# Shaping a minibinder against sarcosine oxidase subunit gamma

How can a small protein grip a surface that mixes greasy patches with polar groups? This site on sarcosine oxidase subunit gamma, from Phyllobacteriaceae, spans strands and loops where prolines, glycines and aliphatic side chains lie among histidines and serines. A binder must cover the nonpolar parts without leaving buried polar atoms unpaired. Every structure and outcome here is a model's prediction, not a laboratory measurement.

Target sequence: MAEQLTPVSPLAAVSPLGGHTSGHDGTTLAEVTGLALVSLAVSAGSEKAFAAAIRKAWKIEVPPPGMSATAGNIRLIWTAPGQYHLLMVEPQGDPLSPAMKAVSGTAWLTDQSDSHAMLRLQGPRAREALERICPLDLHPGSFAVDAAARTGMEHLGVLLIREEADRYLLLSARSSAHSFLQAVETSLDNTA

Starting binder, 92 residues: SVVFETEVEVDGKPVRVRVEVELLPGLSEDEPPFLTAKVEVIGEEPLRFAVYFAADEDDIFILLRFLDDDGKPTPELIVIPVPPEIVEEAKQ

The predicted pose of the binder on its target:
């Protein structure tokens, strides 16, 4: 019998899916918590200054289109021309402060940590599950480790990141978190 | 969704592609809807592309990267600007 109601708790504000975990034949699907997300809109004409700021702050190059780059506890994700998302694992305090210190004057920042539902799909069936509902070619030669793309899954907007060979991070709107989970979980359950 | 065809140059050769553009909801209530694309090669030989989609409401570039002979992604980025009329039609 499915649960009829789940009370909204303090953890629901950072965990809209209650910490959901499920699996299928050694592949797991789980809600991800403890991540902060900041969207970055690079100011017109500030592209070189932004790149210099990123190199100074995190010692990485700004990723090219379709890629992300990692350093320490951060992943900088290209999402559109002049648009990036900065993902931070278990940030110390306010995640906006370190990002603002790094890129102020070169980009506009928005804290998006409470605006998304985040899922991690990991295991031998992960690619198959995604390919059933996503139009991207996820062959490893086409979608390399650290590749990132905005795409659709069952008409939901999804940011898909390949973290490792068989591990994917998926982000979609918090307002559709349950539909998002159901779409991915149903596809995983339908893998051979 | 809205479909168009165009031609790109891959390794000095013309390759015809069919592009299907779709408007999707934003990644949060604070982020605008975005356009995404599915790219298919028209012909007998499948080429592998990673489609890295860069869209705002007014300008869309479909970004493609293909495999070289060793099966590795090339550093070359093939850019397909989406015709403005297709952008407008997809937004409807």
């Amino acid at each position: 019998m499915a649960e009829q109601l789940t009370p909204v708790s303090p953890l629901a504000a950072v965990s809209p899916l209650g910490g959901h975990t499920s699996g299928h034949d050694g592949t797991t699907l789980a809600e991800v918590t403890g991540l902060a997300l900041v969207s970055l809109a690079v100011s017109a004409g500030s592209e070189k200054a932004f790149a210099a700021a990123i190199r100074k702050a995190w010692k990485i190059e700004v990723p090219p289109p379709g890629m992300s780059a990692t350093a320490g506890n951060i992943r900088l994700i290209w999402t559109a021309p002049g648009q990036y998302h900065l993902l931070m694992v278990e940030p110390q305090g306010d995640p906006l402060s370190p990002a603002m210190k790094a890129v102020s004057g070169t980009a506009w920042l928005t804290d998006q940590s409470d605006s998304h539902a985040m899922l991690r799909l990991q295991g031998p069936r992960a690619r198959e599950a995604l390919e059933r509902i996503c139009p991207l070619d996820l062959h490893p030669g086409s979608f390399a480790v650290d590749a990132a793309a905005r795409t659709g899954m069952e008409h939901l907007g999804v940011l898909l990141i390949r973290e490792e060979a068989d591990r994917y991070l998926l982000l979609s709107a918090r307002s559709s978190a349950h539909s998002f989970l159901q779409a991915v979980e149903t596809s995983l359950d339908n893998t051979a | 969704s809205v479909v168009f065809e165009t031609e790109v140059e891959v390794d000095g050769k013309p390759v015809r592609v069919r592009v299907e553009v779709e408007l999707l909801p934003g990644l949060s209530e604070d982020e605008p809807p975005f356009l995404t694309a599915k790219v298919e090669v028209i012909g007998e030989e499948p080429l592998r592309f990673a489609v890295y989609f860069a869209a705002d409401e007014d300008d869309i570039f479909i970004l493609l990267r293909f495999l070289d002979d060793d099966g590795k992604p090339t550093p070359e980025l093939i850019v397909i600007p989406v015709p403005p009329e297709i952008v407008e039609e997809a937004k409807q």

Each trial edits the binder and is compared with the parent, the best design so far.

1. S28I, R48N and L67T together are predicted to be severely damaging. In the parent, the binder's Ser28 hydrogen-bonds to target Gln112, its Arg48 forms a salt bridge with target Asp137, and its Leu67 rests on target Gly141. Isoleucine cannot make that hydrogen bond, and asparagine lacks the charge. Either loss could matter, but the variant has no reliable pose to inspect.

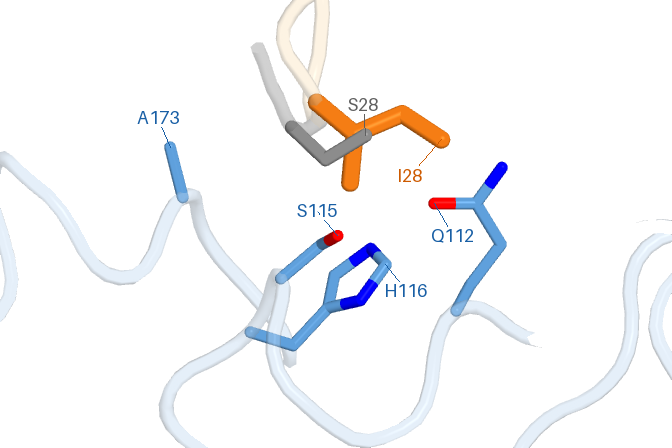
S28I near target Gln112 and Ser115, with the old side chain gray, the new one orange and target residues blue. Only one of the repeated predictions is pictured each time, with dashes for its possible hydrogen bonds; the description keeps to bonds found in a majority of the models.

2. With D30Y, K38Y and L67Q, predicted affinity increases. On the binder's third strand, Tyr38 keeps lysine's contact with target Pro135, adds Leu136, and hydrogen-bonds to Thr151 and the Gly152 backbone. A ring tipped with a hydroxyl plausibly suits this mixed patch. Binder Tyr30 settles against target Ser115, and binder Gln67 bonds to the target's Gly141 backbone. All three edits carry forward, with credit unresolved.

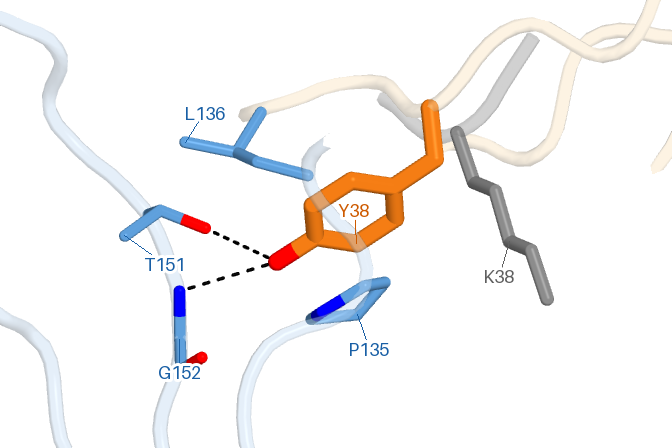
K38Y beside target Pro135, Leu136, Thr151 and Gly152.

3. The pair V51A and P73R ranks far worse. Neither binder position had a steady target contact. The new loop residue, Arg73, bonds to the target's Gly141 backbone, but the pose shifts, separating binder Leu24 from target His155 and binder Tyr38 from target Leu136. A new hydrogen bond may not repay packing lost elsewhere.

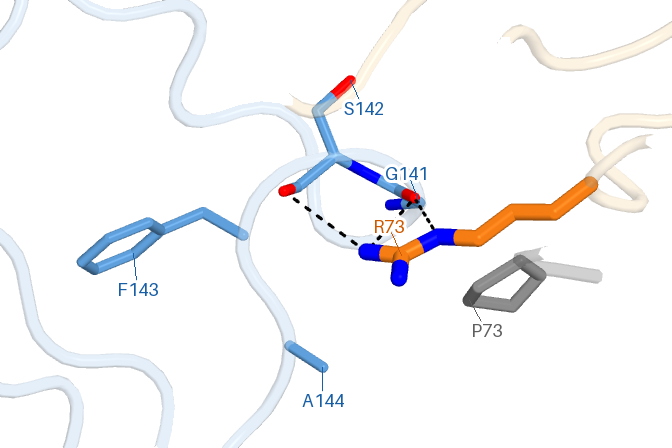
P73R with target Gly141 through Ala144.

4. Combining L24F, V51W and L63A leaves the design far behind in the prediction. Binder Leu24 had fitted against target Thr151, Gly152 and His155, and binder Leu63 against target Pro65, while Val51 made no steady contact. Crowding from the larger rings or a gap left by alanine could be responsible, but no dependable pose emerges to distinguish them.

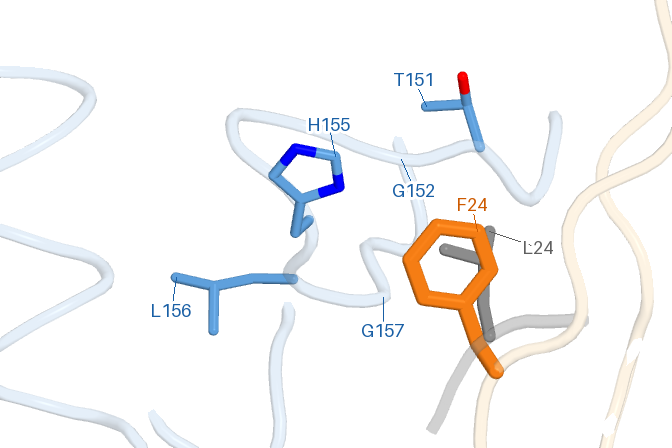
L24F near target Thr151, Gly152 and His155.

5. F53A alone is markedly inferior by the score. Phe53, on the binder's fourth strand, only grazes target Trp78 and Arg150, yet without it the model cannot place the binder confidently. Such faint contacts do not explain the result; the ring may support this parent's own structure.

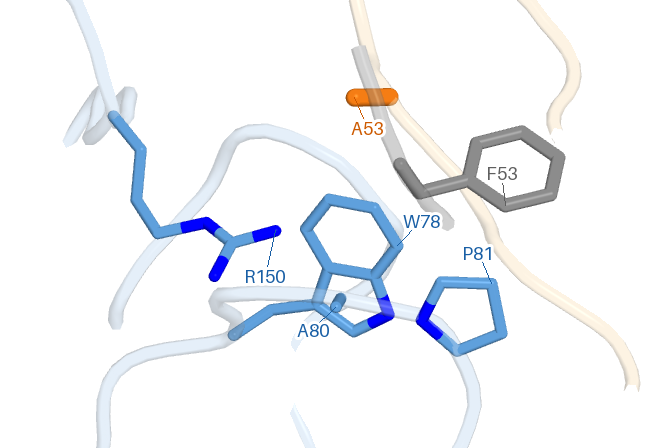
F53A, laid onto the parent's pose, near target Trp78, Ala80, Pro81 and Arg150.

6. The set T36A, L63I and R65Y comes out ahead in the prediction. On the binder's fifth strand, Tyr65 lies against target Pro65 and bonds to its backbone, where arginine hardly reached. Binder Pro73 also meets target Pro64. Aromatic rings pair well with proline, which may offset the losses: binder Ala36 gives up a bond to the target's Arg150 backbone, and Ile63 leaves the interface. These edits join the parent as a group.

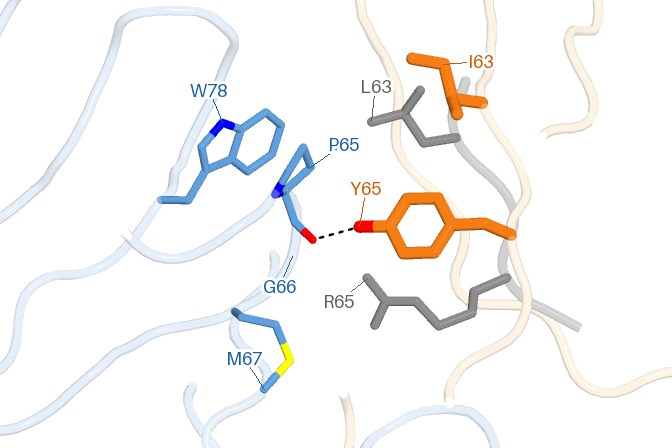
R65Y and L63I near target Pro65, Gly66, Met67 and Trp78.

7. Q67F is predicted to be advantageous. The binder's glutamine had come to touch the target only lightly, whereas phenylalanine nestles against target Pro64 and Met67. Binder Tyr65 reaches target Pro64 too. This single edit suggests that nonpolar coverage of the loop is valuable, even though binder Arg48 loses its salt bridge to target Asp137. Phe67 is retained.

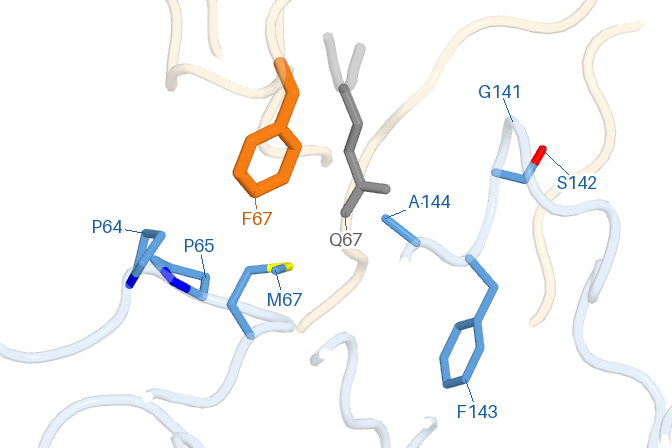
Q67F with target Pro64, Pro65, Met67 and Gly141 through Ala144.

8. Under G26L, L47E and R48H, predicted affinity decreases sharply. In the parent, binder Gly26 skirts target Ala173, while binder Leu47 brushes target Ser142 and Arg48 leans on it. The variant yields no trustworthy pose. Replacing glycine might strain its loop, and the other edits alter charge, but the cause remains open.

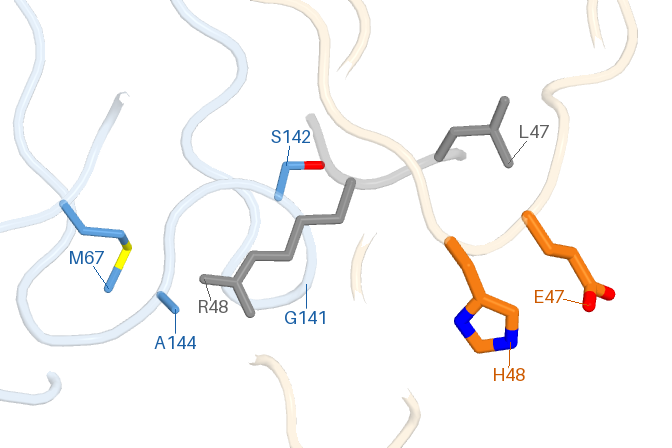
R48H and L47E, laid onto the parent's pose, near target Met67, Gly141, Ser142 and Ala144.

9. V51T with F53A ranks better. Binder Thr51 just reaches target Trp78, and Ala53 has no steady contact. The gains are nearby: binder Tyr52 trades target Pro65 for Ala80, and binder Tyr65 trades target Pro64 for Trp78. Smaller or more polar neighbors may let these rings resettle. F53A was damaging in trial 5, so its effect appears to depend on context, whether Thr51 or the intervening edits. Both edits are kept.

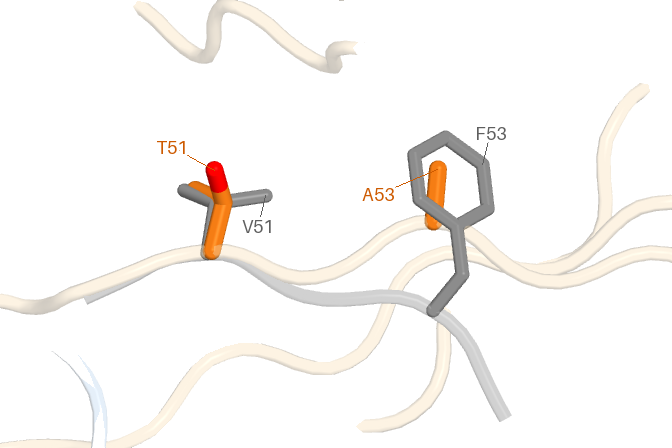
V51T and F53A, with no target residue close enough to be drawn.

10. The variant with Y38A, R48W and Y52F falls well behind in the prediction. Binder Ala38 still touches target Pro135 and Leu136 but loses the hydrogen bonds to Thr151 and Gly152. Binder Phe52 keeps target Trp78 while exchanging Ala80 and Pro81 for Pro65. Binder Trp48 finds target His139 and Gly141, and binder Phe67 loses its packing. The missing hydroxyls and the disturbed rings are both plausible causes.

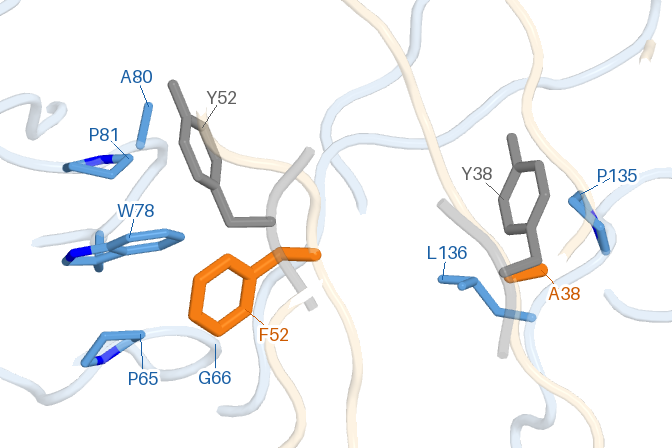
Y38A and Y52F with target Pro65, Trp78, Ala80, Pro81, Pro135 and Leu136.

11. Y38W plus R48H is predicted to be heavily damaging. Binder Trp38 preserves the contacts with target Pro135 and Leu136 and the bond to Thr151, but not the bond to Gly152. Binder His48 gains a bond to the target's Gly141 backbone, while binder Leu27 loses target Leu159 and binder Phe67 loses target Pro64. Tyrosine's shape may fit better than tryptophan's, although R48H could share the blame.

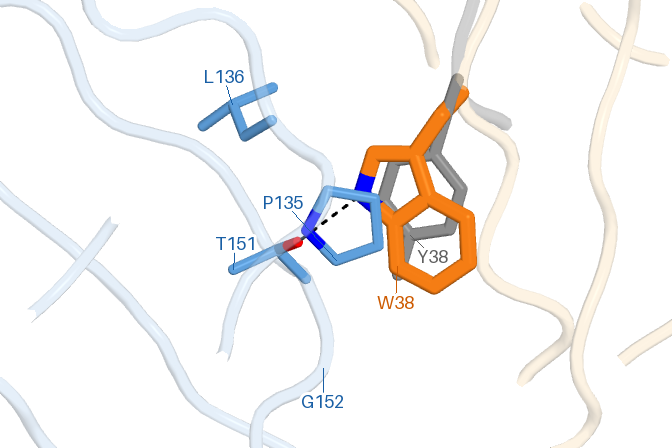
Y38W beside target Pro135, Leu136, Thr151 and Gly152.

12. L27A, R48E and F67V give a much lower predicted affinity. The binder's loop residue Leu27 had nested among target Arg150, Gly157, Val158 and Leu159. Alanine keeps only Val158 and a backbone bond to Ala173. Binder Val67 no longer covers target Pro64 and Met67, Glu48 makes no steady contact, and the pose moves. Shrinking both hydrophobic side chains probably weakens the grip.

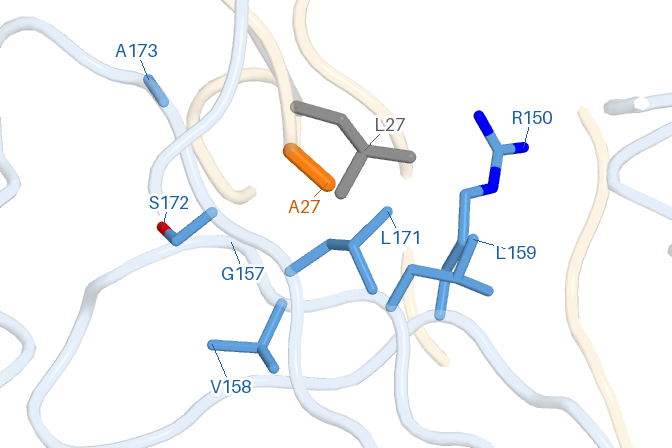
L27A among target Arg150, Gly157, Val158, Leu159 and Ala173.

13. Together, L27K, R48V and Y65S rank far worse. No credible pose results, so only the old contacts offer clues. Binder Lys27 would bring positive charge toward target Arg150, Ser65 lacks the ring that covered target Pro65 and Trp78, and Val48 may be too short to reach target Ser142.

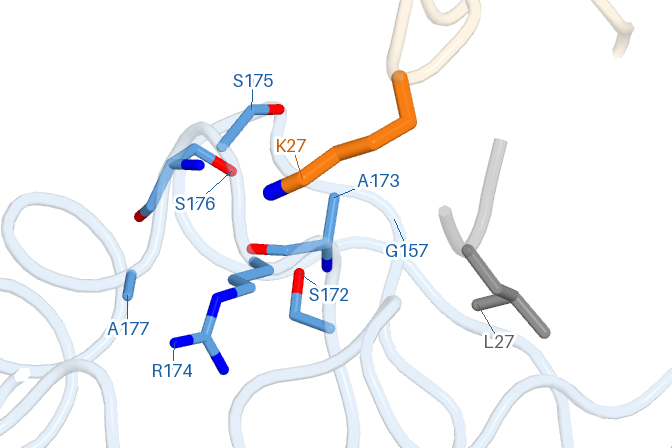
L27K, laid onto the parent's pose, near target Gly157 and Ser172 through Ala177.

14. E22L, Y30D and I78V are predicted to be tolerated, ranking about level with the parent, which stays. Binder Glu22 had only skimmed target Gly152 and His155, and neither Leu22 nor Val78 makes steady contact. Restoring binder Asp30 loosens the contact with target Ser115 at little apparent cost, hinting that the gain in trial 2 owed more to its other edits.

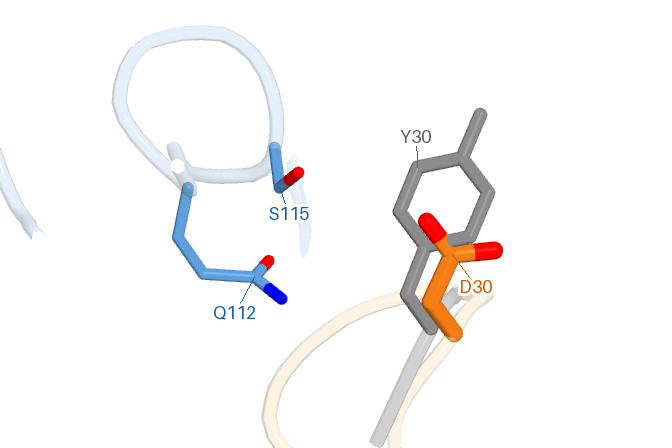
Y30D near target Gln112 and Ser115.

15. L27N is inferior by the score. Binder Asn27 retains a backbone bond to target His116 and contact with Val158, but loses Arg150, Gly157, Leu159 and the backbone pairing with Ala173. New target contacts from binder Glu29 do not compensate. Asparagine is close to leucine in size, so this isolated edit suggests that the spot prefers a nonpolar side chain.

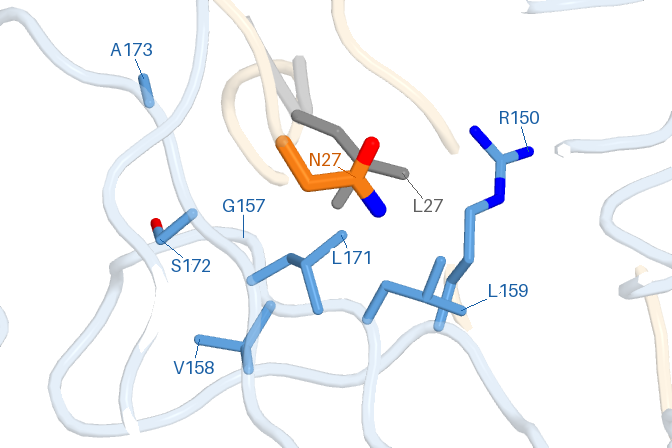
L27N among target Arg150, Gly157, Val158, Leu159 and Ala173.

The best design comes from trial 9 and carries D30Y, T36A, K38Y, V51T, F53A, L63I, R65Y and L67F. It ranks far better than the start, with a confidently predicted interface.

Final binder: SVVFETEVEVDGKPVRVRVEVELLPGLSEYEPPFLAAYVEVIGEEPLRFATYAAADEDDIFIILYFFDDDGKPTPELIVIPVPPEIVEEAKQ

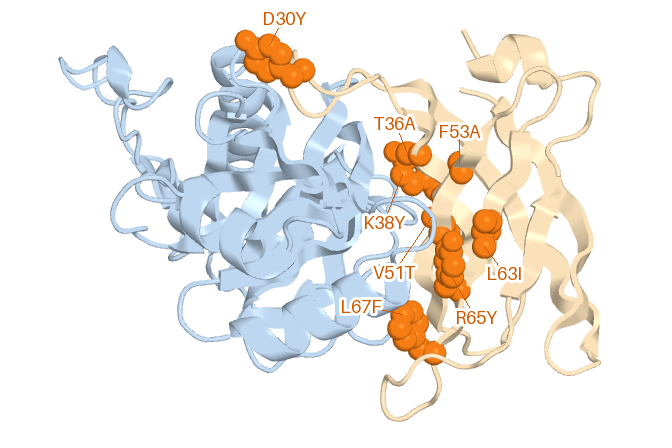
The final complex, with the target pale blue, the binder pale orange and side chains that differ from the start as orange spheres.

For this target, the predictions favor hydrophobic packing supported by well-placed hydrogen bonds. Single edits give the clearest evidence: leucine at binder position 27, against target Gly157 to Leu159, and phenylalanine at 67, against target Pro64 and Met67. Grouped edits suggest tyrosine at binder position 38, for both packing and hydrogen bonding, and tyrosines at 52 and 65 around target Trp78 and the nearby prolines. Binder Leu24 and Phe34 add nonpolar coverage, while its Ser28 and Glu31 pair with target Gln112 and His85.

The predictions argue against small or polar residues at binder position 27 and against stripping those aromatic rings. They also counsel caution at binder Arg48: its salt bridge appears dispensable, yet every variant replacing it ranks far worse, always alongside other edits. Positions with little target contact, such as 51 and 53, are best judged afresh on each parent.